# A helical minibinder against an anti-sigma-factor antagonist

The starting design was a 73-residue minibinder with three helices, set against an anti-sigma-factor antagonist from Methanomicrobiales.

Target sequence: MALCTVREKGDCLIVTLPVSLDHVEAMALEKELREYVAREPKALLCDMSGSEYISSSGLRVFLAIGKKAKESHVHFGVFALTKFVDHIISMTGFTQIIAIYDTEEAAVRAVSRL

Starting binder sequence: DESVEDFEKIFDKIIKEVEKNPSEDSIELLVKFVNKVISKILSVGDDDEEYKRAMFLFLAFFELIEELIKELA

Structure prediction before any mutation:
Amino acid sequence: MALCTVREKGDCLIVTLPVSLDHVEAMALEKELREYVAREPKALLCDMSGSEYISSSGLRVFLAIGKKAKESHVHFGVFALTKFVDHIISMTGFTQIIAIYDTEEAAVRAVSRL
Amino acid sequence: DESVEDFEKIFDKIIKEVEKNPSEDSIELLVKFVNKVISKILSVGDDDEEYKRAMFLFLAFFELIEELIKELA
């Protein structure tokens, strides 16, 4: 069973993540996202609009997927972060592998320029 | 050029210091080491034993940061 919803827009594969994940769900999400990266879209974008908080398990998934995306030359980004999640990602160096966008439209536009 | 073993030793020391004296200085120190652990994860292969150890350390450092932010808020 898929943990996230996925859609295509422009050159982007856009996924909406579950609001919260336990350990088992995080492992399954990582596997699902690896399959999307393996499709080698121009970009994989995560819609965070339903997430007010992100757990360490969720960040672990982002780190693993970001590493794989970089290795596969897939642009990996997130959009619609709360200020708190944005702060956490920004201060911990995740921007080395994850692009941060304010909105879906900004993200899709940025990817079209790649 | 630090090894995962070096980060593991540092984490053990930081836990003791944080338990003794939680502060914003502790958060800054933890963030510094999280950044280094992320760089290590990016430099090793997914099949490497150091990858698993580094991922575990990432979770441990980050959970401590979250705990400290809540305590100091």

The binder's second helix lay along target Leu63, Lys67 and the stretch from Met91 to Ile97. Its third helix covered target Ser56 to Ala64 and reached Ile88, while the loop between the two met target Arg34 and Lys67. All structures and effects described here are model predictions, untested by experiment. Each design carried one mutation in the binder and was compared with its parent, the best design up to that point.

## The face of the third helix

Mutating Glu66 to Gln left predicted affinity essentially unchanged, and the mutation was not kept. The glutamate had only grazed target Tyr53 to Ser56, whereas the glutamine rested against target Ile88. Removing the charge and making this contact apparently offered little while the side chain remained polar.

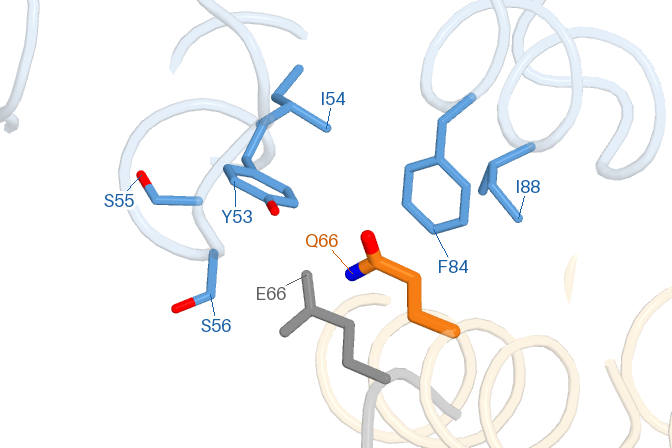
Glu66 to Gln near target Ser55, Ser56, Phe84 and Ile88, with the old side chain in gray, the new one in orange and target residues in blue. Dashes in these pictures mark polar contacts in a single prediction; the text counts only contacts that most of the models share.

Phe58 to Tyr gave a poorer predicted binder. The phenylalanine had sat among target Leu59, Arg60, Leu63 and Phe94. The mutant could not be placed reliably, so its contacts were unknown, but a hydroxyl may be hard to accommodate in such largely nonpolar surroundings.

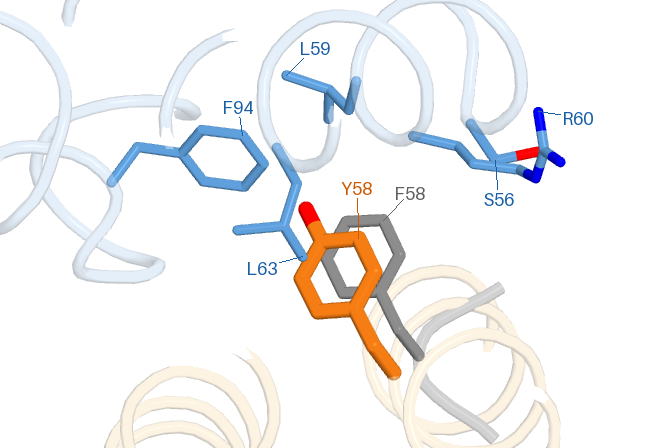
Phe58 to Tyr, with target Leu59, Arg60, Leu63 and Phe94.

Changing Glu63 to Leu was expected to reduce affinity sharply. The glutamate had formed a hydrogen bond with target Ser56, which a leucine side chain cannot do. Losing that bond was a plausible cause, although no dependable model of the mutant complex emerged.

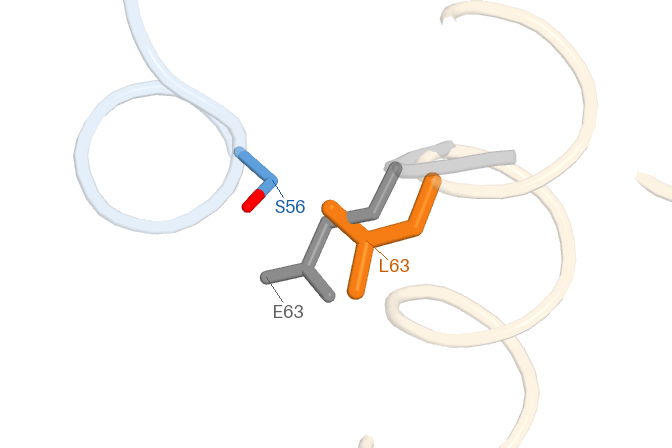
Glu63 to Leu, with target Ser56.

With Leu59 mutated to Pro, predicted binding was about the same. Proline touched target Ser56 and Arg60 as leucine had, and binder Glu66 and Lys70 gained contacts with target Ile88 and Phe84, respectively. Proline usually strains a helix, so this tolerance deserved caution. The starting design remained the parent.

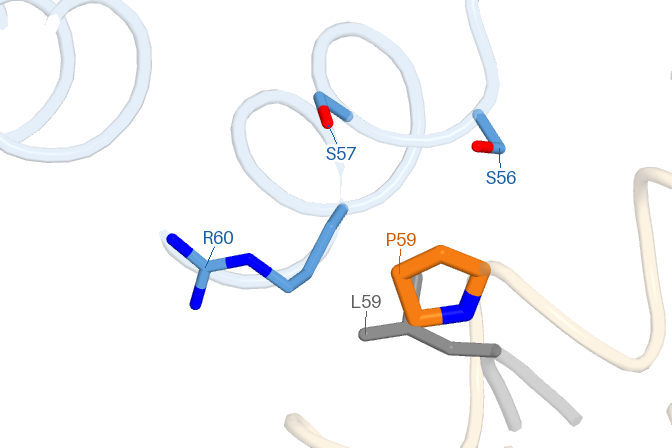
Leu59 to Pro, with target Ser56, Ser57 and Arg60.

## Around target Leu63

The Met55 to Lys design was a much poorer predicted binder. Methionine had lain across target Arg60, Leu63 and Ala64. The mutant's position on the target was uncertain, but lysine would probably bring a positive charge onto a nonpolar patch and close to the arginine.

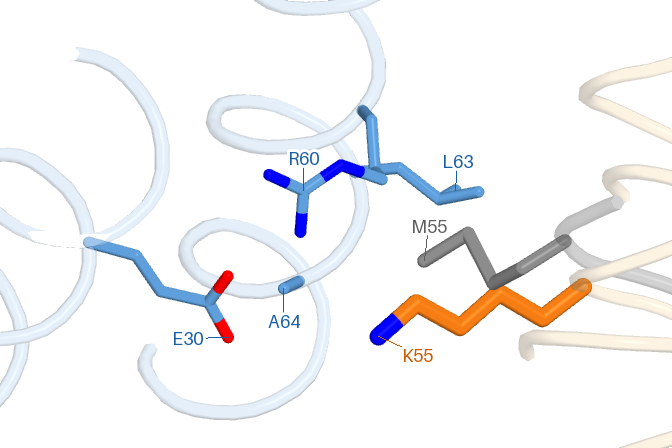
Met55 to Lys, with target Glu30, Arg60, Leu63 and Ala64.

Ile41 to Tyr was also expected to reduce affinity greatly. The isoleucine had met target Leu63 from the second helix, and the tyrosine design yielded no trustworthy arrangement. A large ring may have been a poor match for the space that the compact, branched side chain had filled.

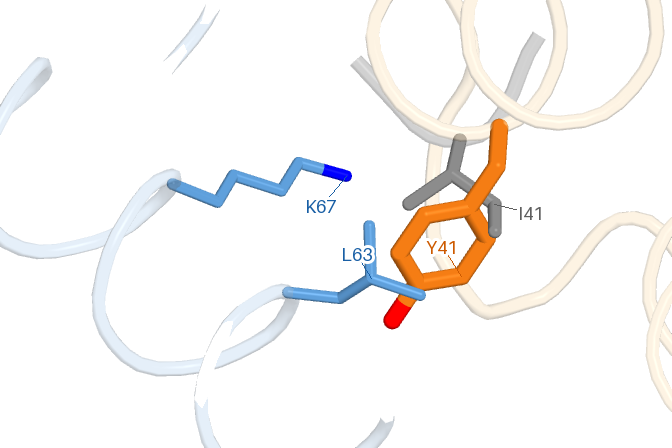
Ile41 to Tyr, with target Leu63 and Lys67.

## The third helix beside target Ser56

Replacing Glu66 with Phe was expected to enhance affinity substantially, and this design became the parent. Where glutamate had made only glancing contact, the ring packed against target Ser55, Ser56, Leu59, Phe84 and Ile88. Binder Phe62 also gained target Phe94, although binder Val34 lost target Thr92. Since glutamine had made no difference here, the benefit probably came from covering hydrophobic surface with a large nonpolar group, more than from removing the charge.

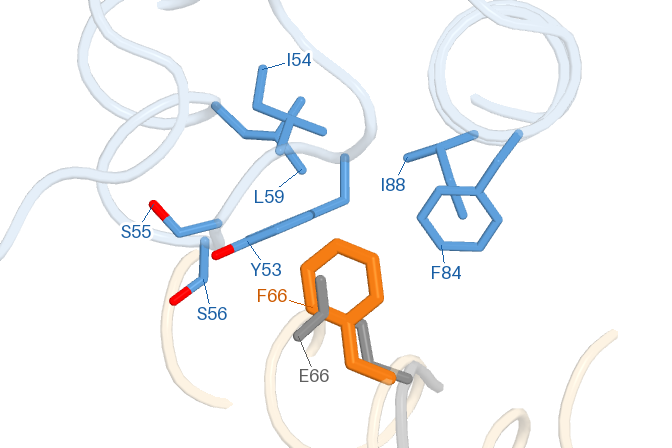
Glu66 to Phe, with target Ser55, Ser56, Leu59, Phe84 and Ile88.

On this background, Leu59 to Met produced a better predicted binder and was carried forward. Both side chains contacted target Ser56 and Arg60. Elsewhere, binder Val34 regained target Thr92, and binder Phe66 lost target Ser56. Flexible methionine may have settled more easily on this surface, but leucine and proline had touched the same residues, so the contacts alone did not explain the gain.

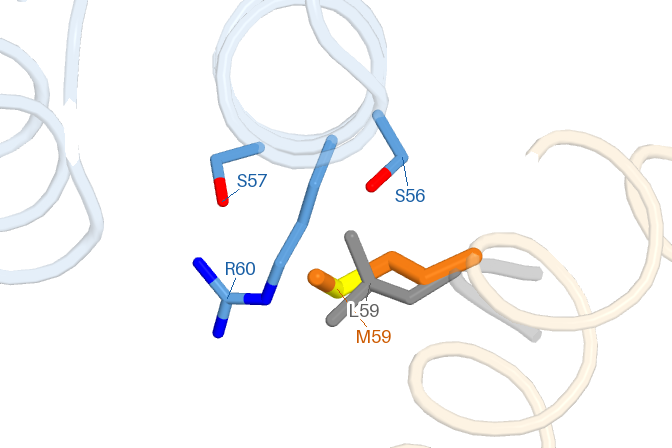
Leu59 to Met, with target Ser56, Ser57 and Arg60.

## The second helix and the adjoining loop

Mutation of Ile38 to Leu gave a far poorer predicted binder. Isoleucine had contacted target Leu63, Gly93 and Phe94, and leucine kept only the first two. Binder Met55, Phe58 and Phe62 also lost their respective contacts with target Ala64, Arg60 and Phe94. Because the two residues are isomers, the result suggested that the position of the branch mattered to packing across both helices.

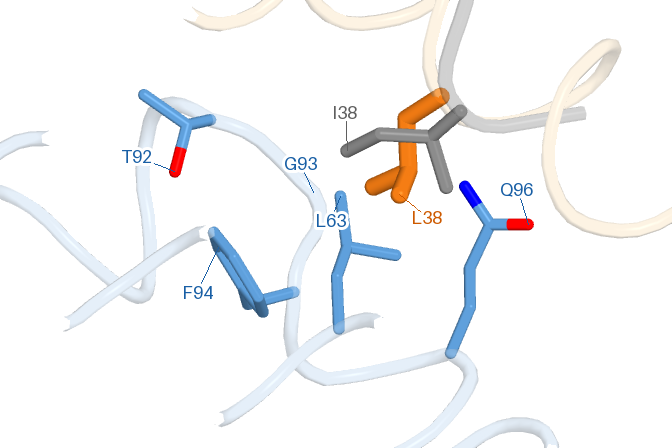
Ile38 to Leu, with target Leu63, Gly93 and Phe94.

Asp46 to Glu had no clear effect on predicted affinity and was not retained. Aspartate had formed salt bridges with target Arg34 and Lys67, while lying near the like-charged target Glu71. Glutamate kept only the bridge to Arg34, but the backbones of binder Ile41 and Leu42 gained hydrogen bonds to target Lys67. These changes may have offset one another.

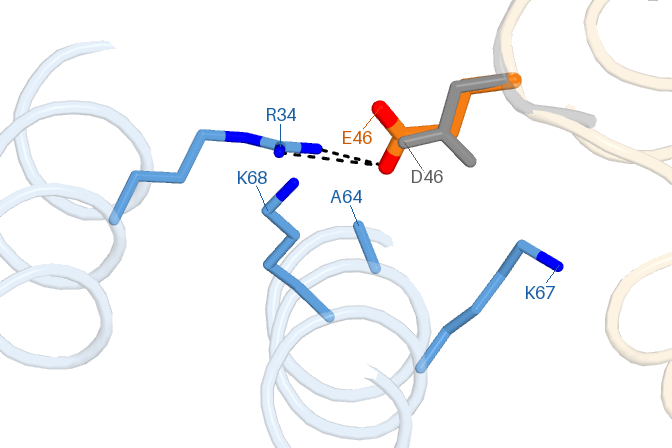
Asp46 to Glu, with target Arg34 and Lys67.

## Contacts at target Ser56 and Thr92

Converting Glu63 to Gln was expected to reduce affinity. Glutamate had both packed against target Ser56 and hydrogen-bonded to it, whereas glutamine scarcely reached it. Renewed contact between binder Phe66 and that serine did not compensate. Together with the leucine result, this suggested a need for a carboxylate, a stronger hydrogen-bond acceptor than an amide.

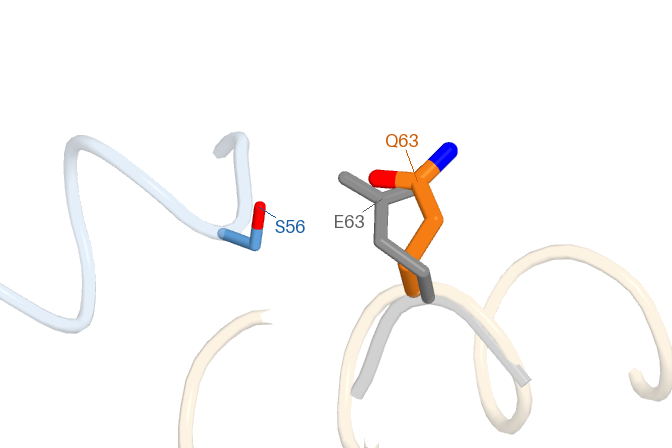
Glu63 to Gln, with target Ser56.

Val34 to Phe made a better predicted binder, which became the new parent. Like valine, the ring rested on target Thr92, but its neighbors shifted. Binder Asn35 exchanged its packing on target Thr92 and its hydrogen bond to the Gly93 backbone for hydrogen bonds to the Thr92 backbone and Gln96. Binder Ile38 gained target Ile97, and binder Val31 lost target Met91. The larger side chain may have helped by reseating the second helix.

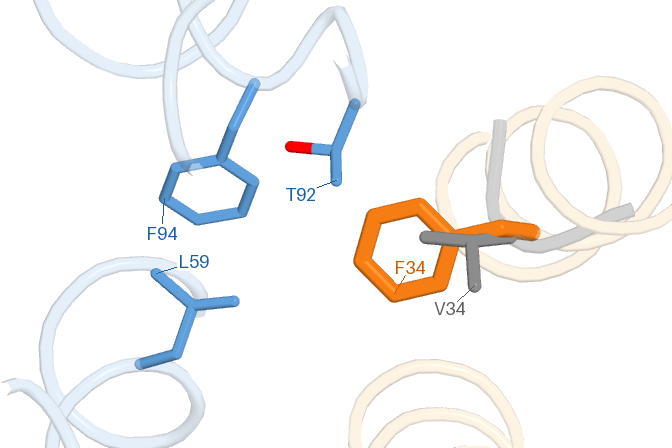
Val34 to Phe, with target Leu59, Thr92 and Phe94.

The next design, Asn35 to Arg, was a poorer predicted binder. Arginine packed against target Thr92 and formed hydrogen bonds to the backbone of target Met91 and Thr92, but lacked the asparagine's bond to target Gln96. The short amide perhaps bridged this site with less loss of conformational freedom.

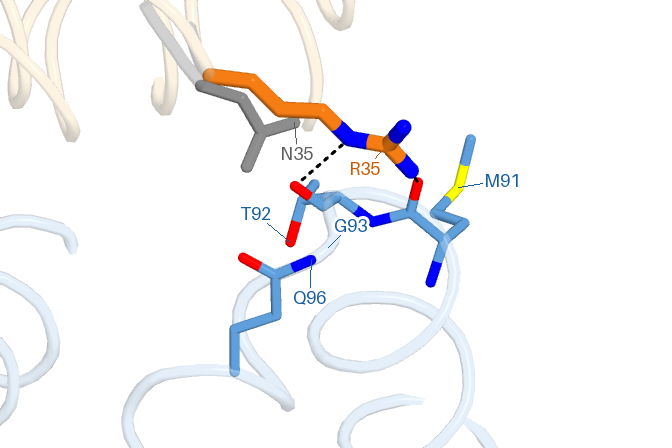
Asn35 to Arg, with target Met91, Thr92 and Gln96.

Shortening Glu63 to Asp left expected affinity about level, and the parent was retained. Aspartate gave up the packing against target Ser56 but preserved the hydrogen bond. Of the three substitutions here, only this one kept the carboxylate and only this one was tolerated, implying that the acidic group mattered more than its reach.

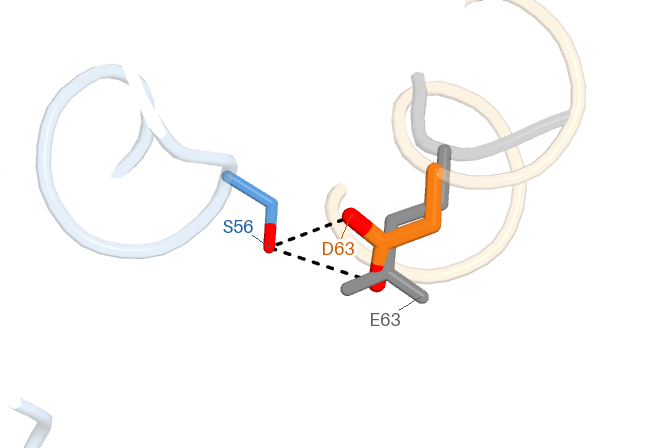
Glu63 to Asp, with target Ser56.

## The central patch and the first helix

Phe58 to Met was expected to reduce affinity. Methionine still touched target Leu59 and Arg60 but no longer reached Leu63 or Phe94. Contacts along the second helix also rearranged: binder Phe34 gained target Phe94, for example, while binder Asn35 lost its bond to target Gln96. With tyrosine also disfavored, the site appeared to prefer a ring that was entirely nonpolar.

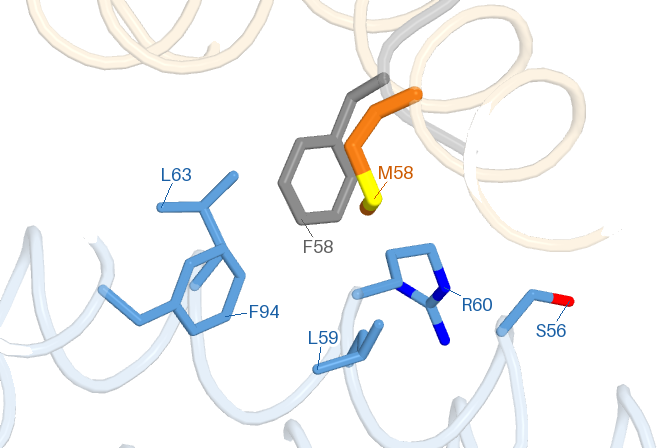
Phe58 to Met, with target Leu59, Arg60, Leu63 and Phe94.

Exchanging Lys13 for Ser made no appreciable difference to predicted binding, and the mutation was not kept. Neither residue made lasting contact with the target from this position in the first helix, which probably explained the indifference.

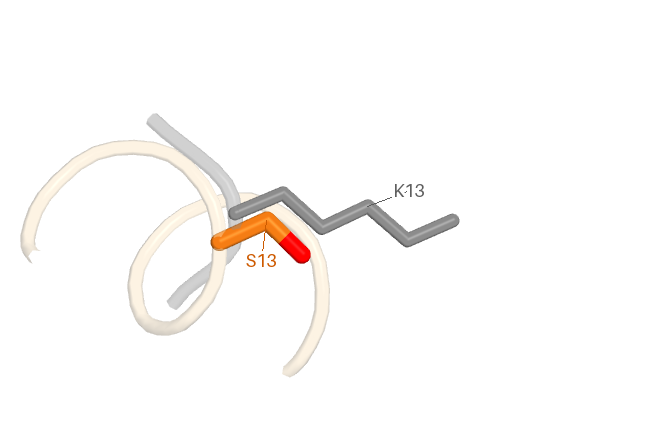
Lys13 to Ser, with no target residue close enough to be drawn.

Ile41 to Leu resulted in a much poorer predicted binder. Leucine still met target Leu63 and added a backbone hydrogen bond to target Lys67, and binder Ile27 gained target Met91. However, binder Asn35 lost its bond to the target Thr92 backbone, binder Leu42 lost target Ile97, and binder Met55 lost target Leu63. As with tyrosine, departing from the shape of isoleucine seemed to disturb the wider fit.

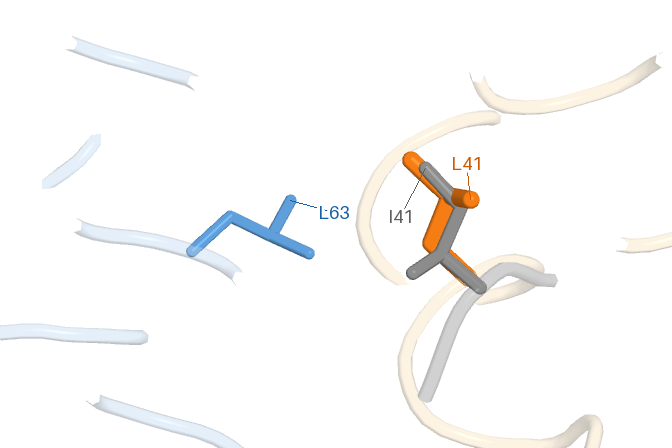
Ile41 to Leu, with target Leu63.

## What the target favored

The best design combined Glu66 to Phe, Leu59 to Met and Val34 to Phe. It was a far better predicted binder than the starting design, and its interface was modelled with confidence.

Final binder sequence: DESVEDFEKIFDKIIKEVEKNPSEDSIELLVKFFNKVISKILSVGDDDEEYKRAMFLFMAFFELIFELIKELA

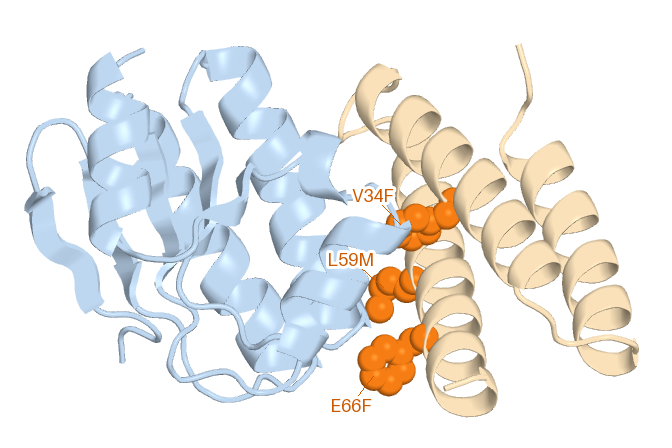
The final complex, with the target in pale blue, the binder in pale orange and side chains that differ from the start as orange spheres.

The predictions favored a closely fitted hydrophobic center around target Leu59, Leu63 and Phe94, covered by binder Ile38, Ile41, Met55 and Phe58. They also favored extending that surface with phenylalanine at binder position 66, against target Phe84 and Ile88, and at position 34, against target Thr92. Methionine was preferred at binder position 59, beside target Ser56 and Arg60.

Among the polar contacts, the predictions favored a carboxylate at binder position 63 for target Ser56, and asparagine over arginine at position 35 for the target Thr92 backbone and Gln96. Either acidic residue served at binder position 46, opposite target Arg34. The changes to avoid were loss of the acid at position 63, a positive charge at 55, a hydroxyl or loss of the ring at 58, and replacement of either central isoleucine, even by leucine.